User: The target is a RelE/ParE family toxin from a type II toxin-antitoxin system of Treponema sp.

Target sequence: MPNTIHYSPEALADMDDTYDYIRFELQNPIAAKNTIDGIRNAIQDLKTLDNIGVKVFLPNGLETAYRFIHFKKYLIFYRQIEHDVFIDRIMHESRDYIRILFGDVIK

Starting nanobody sequence: QVQLVESGGGLVQAEGSLRLSCLVSGDISSLYILGWYRQAPGKQREFVARILFDGDTYYADSVRGRFTISKDNSKKTLYLQMGSLQPEDTAVYYCRLIDLFDYWGQGTQVTVSS

Where does the nanobody sit?

Model: It covers target strands bearing H6, R79, I81, D84 and F86, the loop residue E82, and the stretch from L62 to Y66. The target's helical residues P9, E10 and F102 flank the site. Numbering is sequential along each chain rather than by an antibody scheme.

Every structure and binding effect here is computed, not measured. Each candidate edits the parent, meaning the best design so far.

User: Relative to the starting design, would F101R be expected to raise or lower binding?

Model: Lower it, most likely. In CDR3, F101 rests against the target's L62, E63 and T64, and with arginine the complex has no reliable pose. A flexible, charged side chain probably replaces that broad ring poorly. The parent stays.

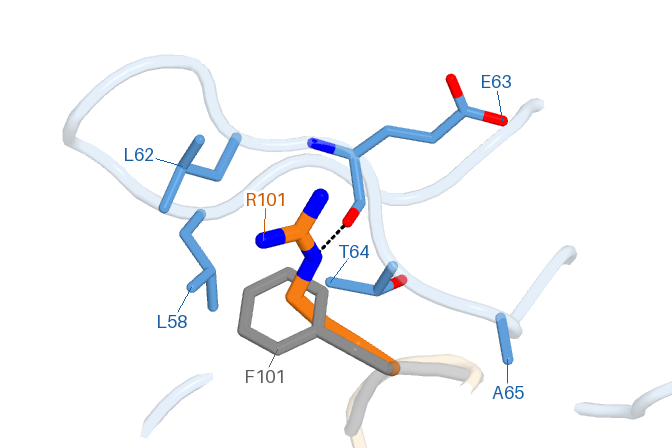
F101R is shown near target L62, E63 and T64, with the old side chain gray, the new one orange and target residues blue. Throughout, dashed lines are the polar contacts of just the one model drawn; some don't hold up in repeat predictions, and the text doesn't count them.

User: Assess whether R50L damages predicted binding.

Model: It does, severely, so it is dropped. R50 in CDR2 forms salt bridges with the target's E82 and D84 while lying against I81 and F86. Leucine keeps hydrophobic bulk but offers the acids no charge, which may be why no dependable pose emerges.

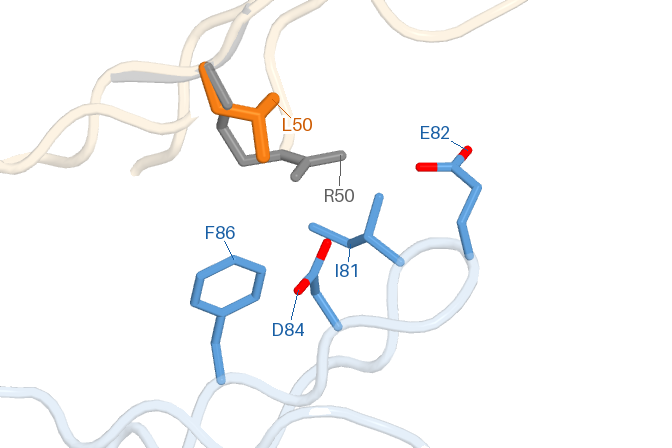
R50L is laid onto the parent's pose beside target I81, E82, D84 and F86.

User: Does R50N make the nanobody bind better in the model?

Model: No, it is predicted to bind far worse, and its placement is uncertain. Asparagine can hydrogen-bond, but it is short and neutral, so it probably cannot replace arginine's pairing with the target's E82 and D84. R50 stays.

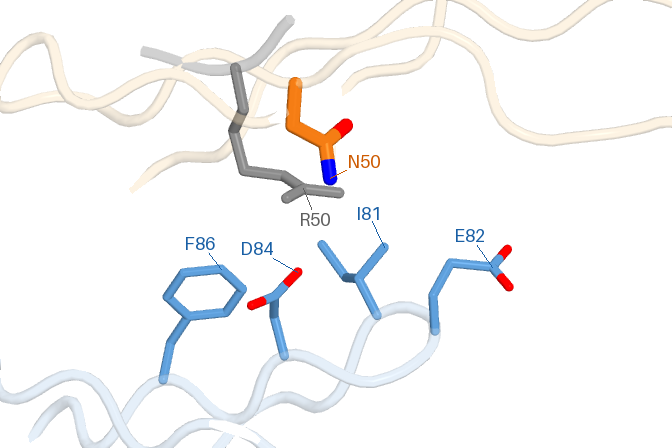
R50N is shown with target I81, E82, D84 and F86.

User: In which direction does R96Y push predicted binding?

Model: Sharply downward. R96, at the base of CDR3, also forms a salt bridge with the target's E82. Tyrosine removes that charge and adds a rigid ring, and either could explain why the model finds no convincing arrangement. The parent is unchanged.

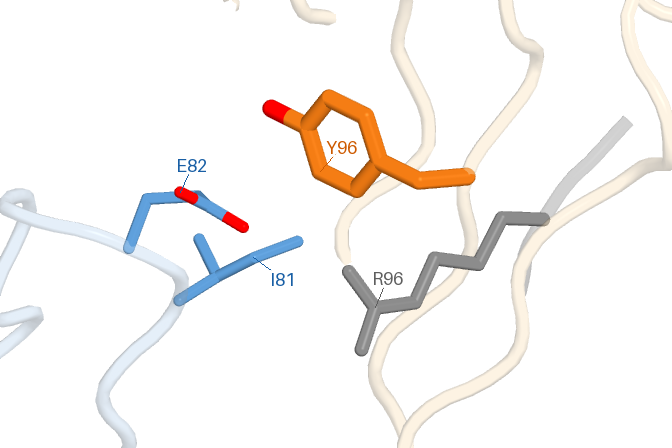
R96Y is shown with target I81 and E82.

User: True or false: F53Y strengthens predicted binding.

Model: True, and this candidate becomes the parent. F53 in CDR2 leans on the target's E10. Tyrosine preserves that contact and adds a hydrogen bond to E10, so a hydroxyl facing the acid is the likely benefit. The gain comes even though the binder's L100 loses contact with target I106.

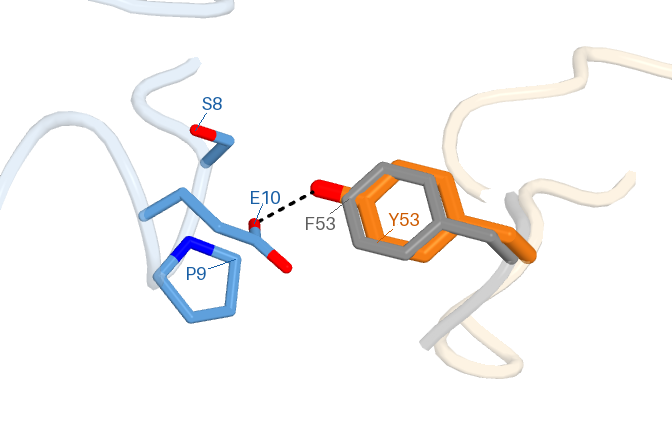
F53Y is shown with target S8, P9 and E10.

User: Would R50T be expected to raise or lower binding against this parent?

Model: Lower it greatly, with no trustworthy pose. Threonine's small, branched side chain has neither the charge to pair with the target's E82 and D84 nor arginine's length to lie along I81 and F86. It is not kept.

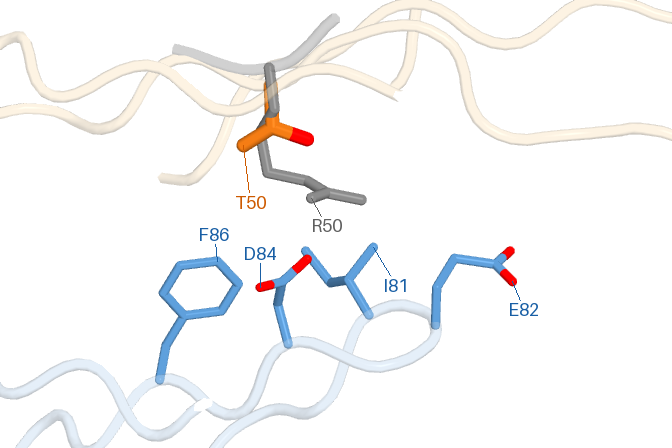
R50T is shown with target I81, E82, D84 and F86.

User: Assess whether D99Y harms binding in the prediction.

Model: It doesn't; predicted binding is about the same. D99 in CDR3 only grazes the target's A65, Y66 and R79. Y99 hydrogen-bonds to R79 through its backbone, which needs no aromatic ring. The binder's L31 also gains contact with target D88 and R89, and its F101 with target L58, but these bring no clear benefit. D99 stays.

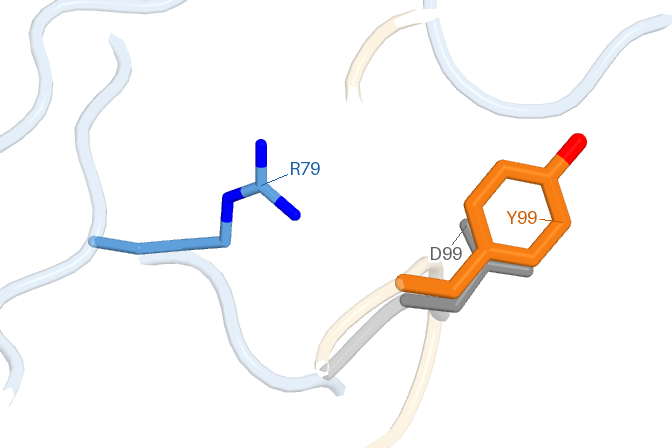
D99Y is shown with target R79.

User: Does R50G improve modelled binding?

Model: No, it is predicted to be much weaker, and the pose is unresolved. Glycine removes the whole side chain that engages the target's E82, D84, I81 and F86, and it may also loosen the binder's backbone. The parent stands.

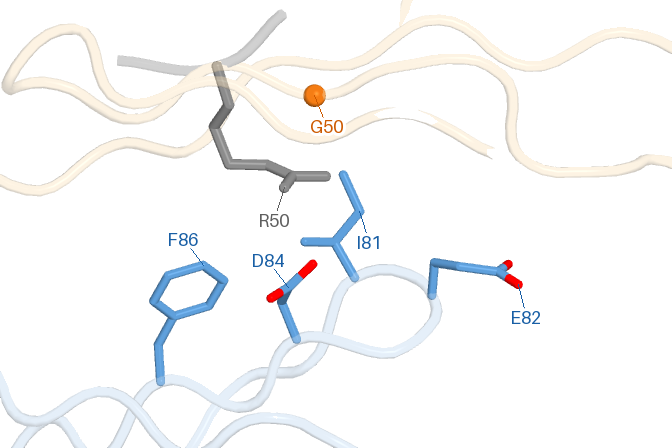
R50G is shown with target I81, E82, D84 and F86.

User: Which way do R50T and F101Y together push predicted binding?

Model: Steeply downward, so neither is kept. Without a reliable pose, it is unclear whether Y101 retains the ring's contact with the target's L62, E63 and T64. R50T alone already causes a large predicted loss, so this candidate says little about tyrosine at 101.

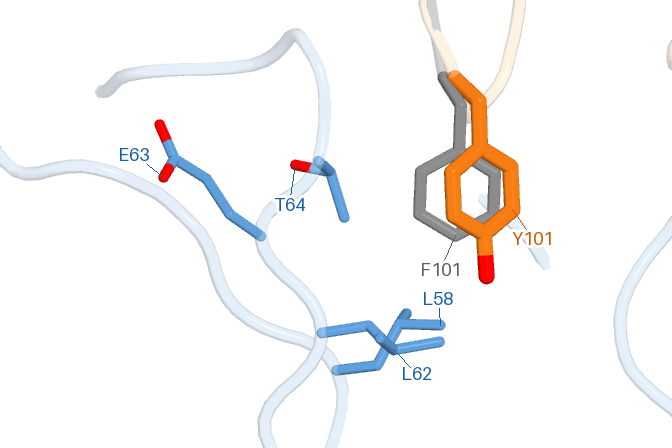
F101Y is laid onto the parent's pose beside target L58, L62, E63 and T64.

User: True or false: L31N with L100V strengthens computed binding.

Model: True, and both enter the parent. In CDR1, N31 keeps leucine's backbone hydrogen bond to the target's R79. In CDR3, V100 retains contact with target T64 and F102 and the backbone pairing with A65, but gives up L58 and V105. The binder's F101 now reaches target L58.

Valine may make room for that ring, and asparagine may suit the charged surroundings of R79, but neither edit can be credited separately.

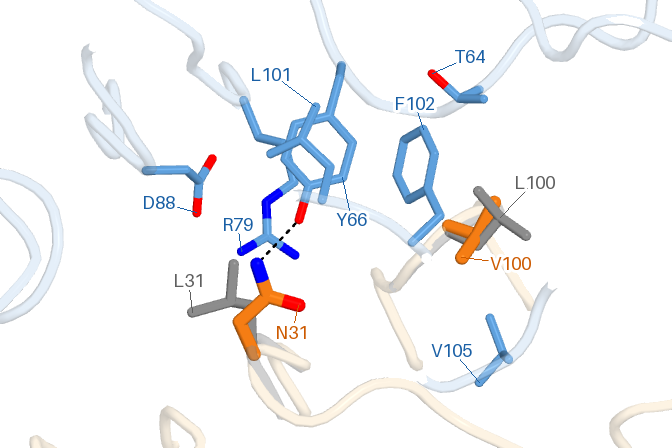
L100V and L31N are shown with target residues including T64, R79 and F102.

User: Relative to the parent, would Y58F with I98V be expected to raise or lower binding?

Model: Raise it, most likely, and both carry forward. In CDR2, F58 lies against the target's H6 and F86 just as tyrosine does. In CDR3, V98 keeps isoleucine's backbone hydrogen bond to target R79 and its contact with I81. Each edit trims a side chain while keeping its partners, so the contacts don't explain the gain or reveal which edit supplies it.

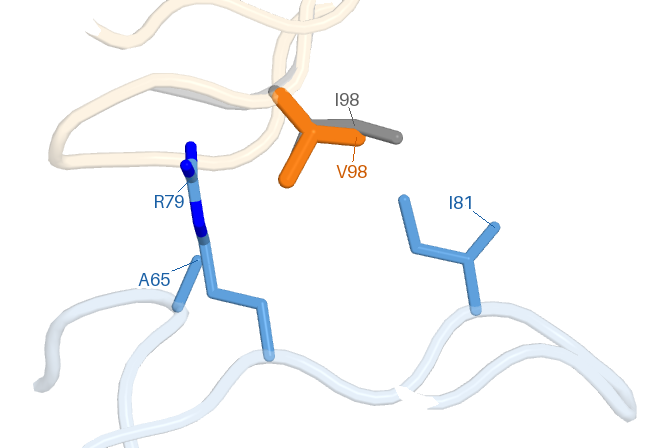
I98V is shown with target A65, R79 and I81.

User: Assess whether N31T with L52I damages predicted binding.

Model: It does, badly, and both are dropped. T31 keeps the backbone hydrogen bond to the target's R79. In CDR2, I52 retains leucine's contact with target F86 and adds H6. However, the binder's Y53 loses its hydrogen bond and packing with target E10, touching S8 instead, and its F58 loses target F86. Isoleucine's branching near the backbone may disturb these neighbors, though T31 cannot be ruled out.

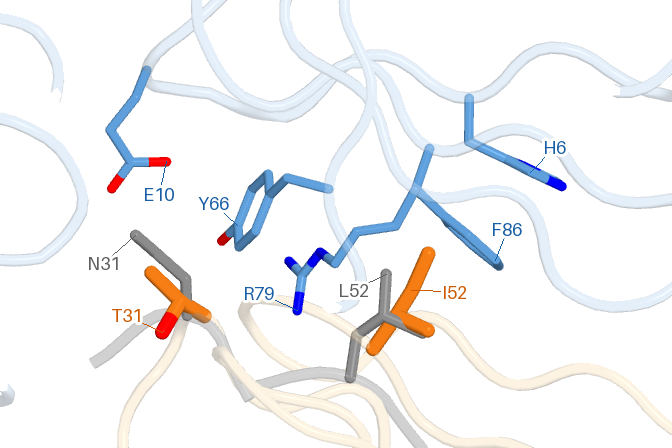
N31T and L52I are shown with target H6, E10, Y66, R79 and F86.

User: Does Y32W make the nanobody bind better in the model?

Model: Yes, predicted binding goes up, and W32 joins the parent. Y32 in CDR1 only brushes the target's R79, and tryptophan has no persistent target contact. The larger ring might support the binder's own loops, but the contacts leave the gain unexplained.

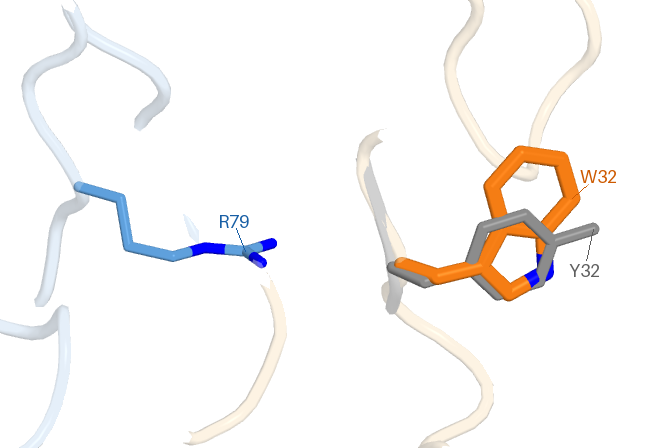
Y32W is shown with target R79.

User: In which direction do L52Y and Y53K push predicted binding?

Model: Downward, so the parent stays. Y52 keeps contact with the target's F86 and adds S8. K53 trades tyrosine's hydrogen bond and packing at target E10 for a salt bridge, while the binder's D99 gains a backbone hydrogen bond to target R79. An exposed charge pair may be worth less than the lost ring, or Y52 may be too bulky; the candidate cannot separate these explanations.

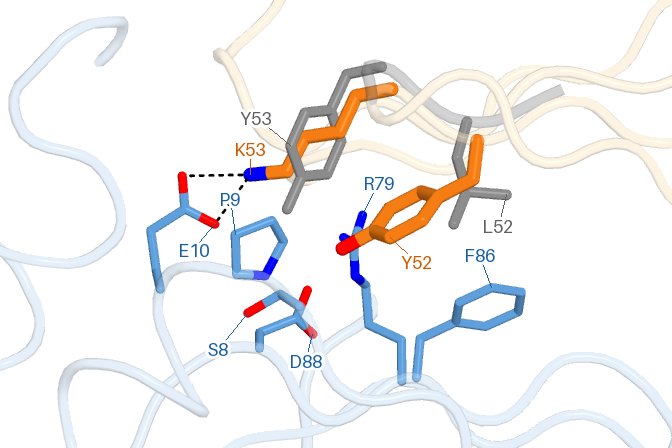
Y53K and L52Y are shown with target residues including S8, E10 and F86.

User: True or false: R50W strengthens modelled binding.

Model: False; predicted binding is far weaker, and the nanobody shifts position. R50's salt bridges to the target's E82 and D84 and its contact with F86 are gone, and W50 instead meets target L58, F102 and V105. That hydrophobic patch appears to be poor compensation. R50 is retained.

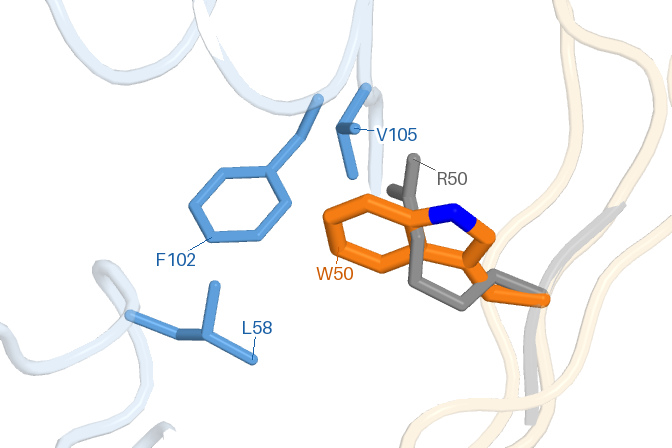
R50W is shown near target L58, F102 and V105, with the old binder laid onto the new pose.

User: Would R50W together with D99N be expected to raise or lower binding?

Model: Lower it greatly, so neither is adopted. Here W50 lies against the target's I81 and F86 and hydrogen-bonds to D84, but the salt bridges are lost. N99 makes a backbone hydrogen bond to target R79, which D99 only skims. The binder's V100 gains target V105, while its F58 loses target F86 and its F101 loses target E63.

D99N does not rescue the tryptophan. Even with packing and a hydrogen bond, a neutral residue at 50 seems a poor substitute for arginine.

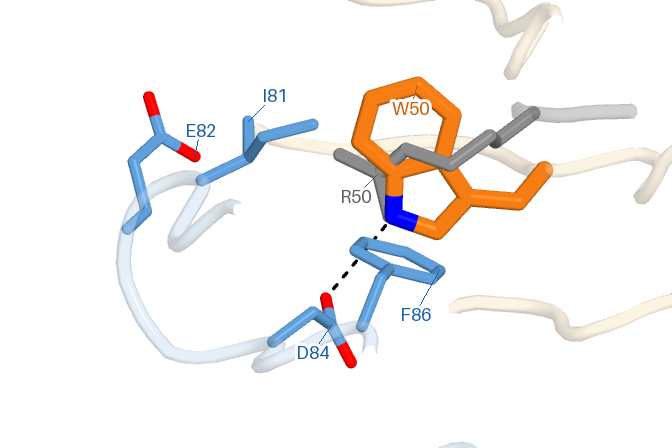
R50W is shown with target I81, E82, D84 and F86.

User: Which design comes out best overall?

Model: The one carrying L31N, Y32W, F53Y, Y58F, I98V and L100V. It is predicted to bind far better than the start, with a confidently modelled interface.

Its sequence: QVQLVESGGGLVQAEGSLRLSCLVSGDISSNWILGWYRQAPGKQREFVARILYDGDTFYADSVRGRFTISKDNSKKTLYLQMGSLQPEDTAVYYCRLVDVFDYWGQGTQVTVSS

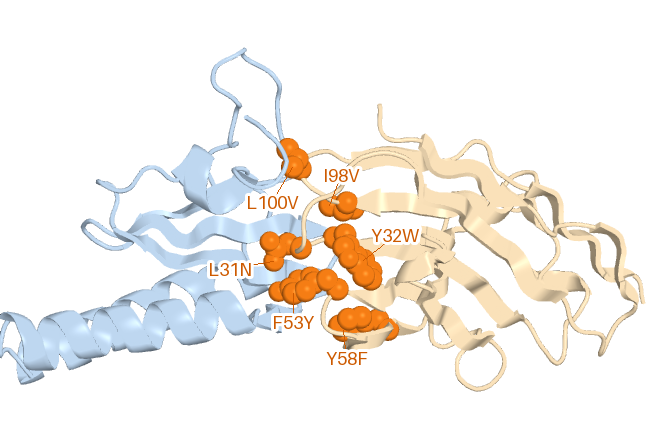
The final complex shows the target in pale blue, the binder in pale orange and side chains that differ from the start as orange spheres.

User: What does this target want from a binder?

Model: Above all, the predictions favor arginine at binder positions 50 and 96. R50 pairs with the target's E82 and D84, and R96 with E82, which the framework's Y37 also hydrogen-bonds. Every replacement tried for these arginines is neutral and brings a large predicted loss.

Next to those charges, the target's I81 and F86 offer a hydrophobic surface, covered by the binder's I33, L52, F58 and V98. The predictions favor tyrosine at 53, giving target E10 both a ring and a hydroxyl, and phenylalanine over arginine at 101, against target L58 and L62 to T64.

The binder's N31 and V98 hold target R79 through their backbones, and its V100 does the same with target A65, so modest side chains appear sufficient there. The binder's S30 adds hydrogen bonding to target D104, and tryptophan is favored at 32 without steady target contact.

The predictions argue against removing either arginine's charge, and against edits that pull the binder's Y53 away from target E10 or disturb the packing around target F86, even when they bring new contacts.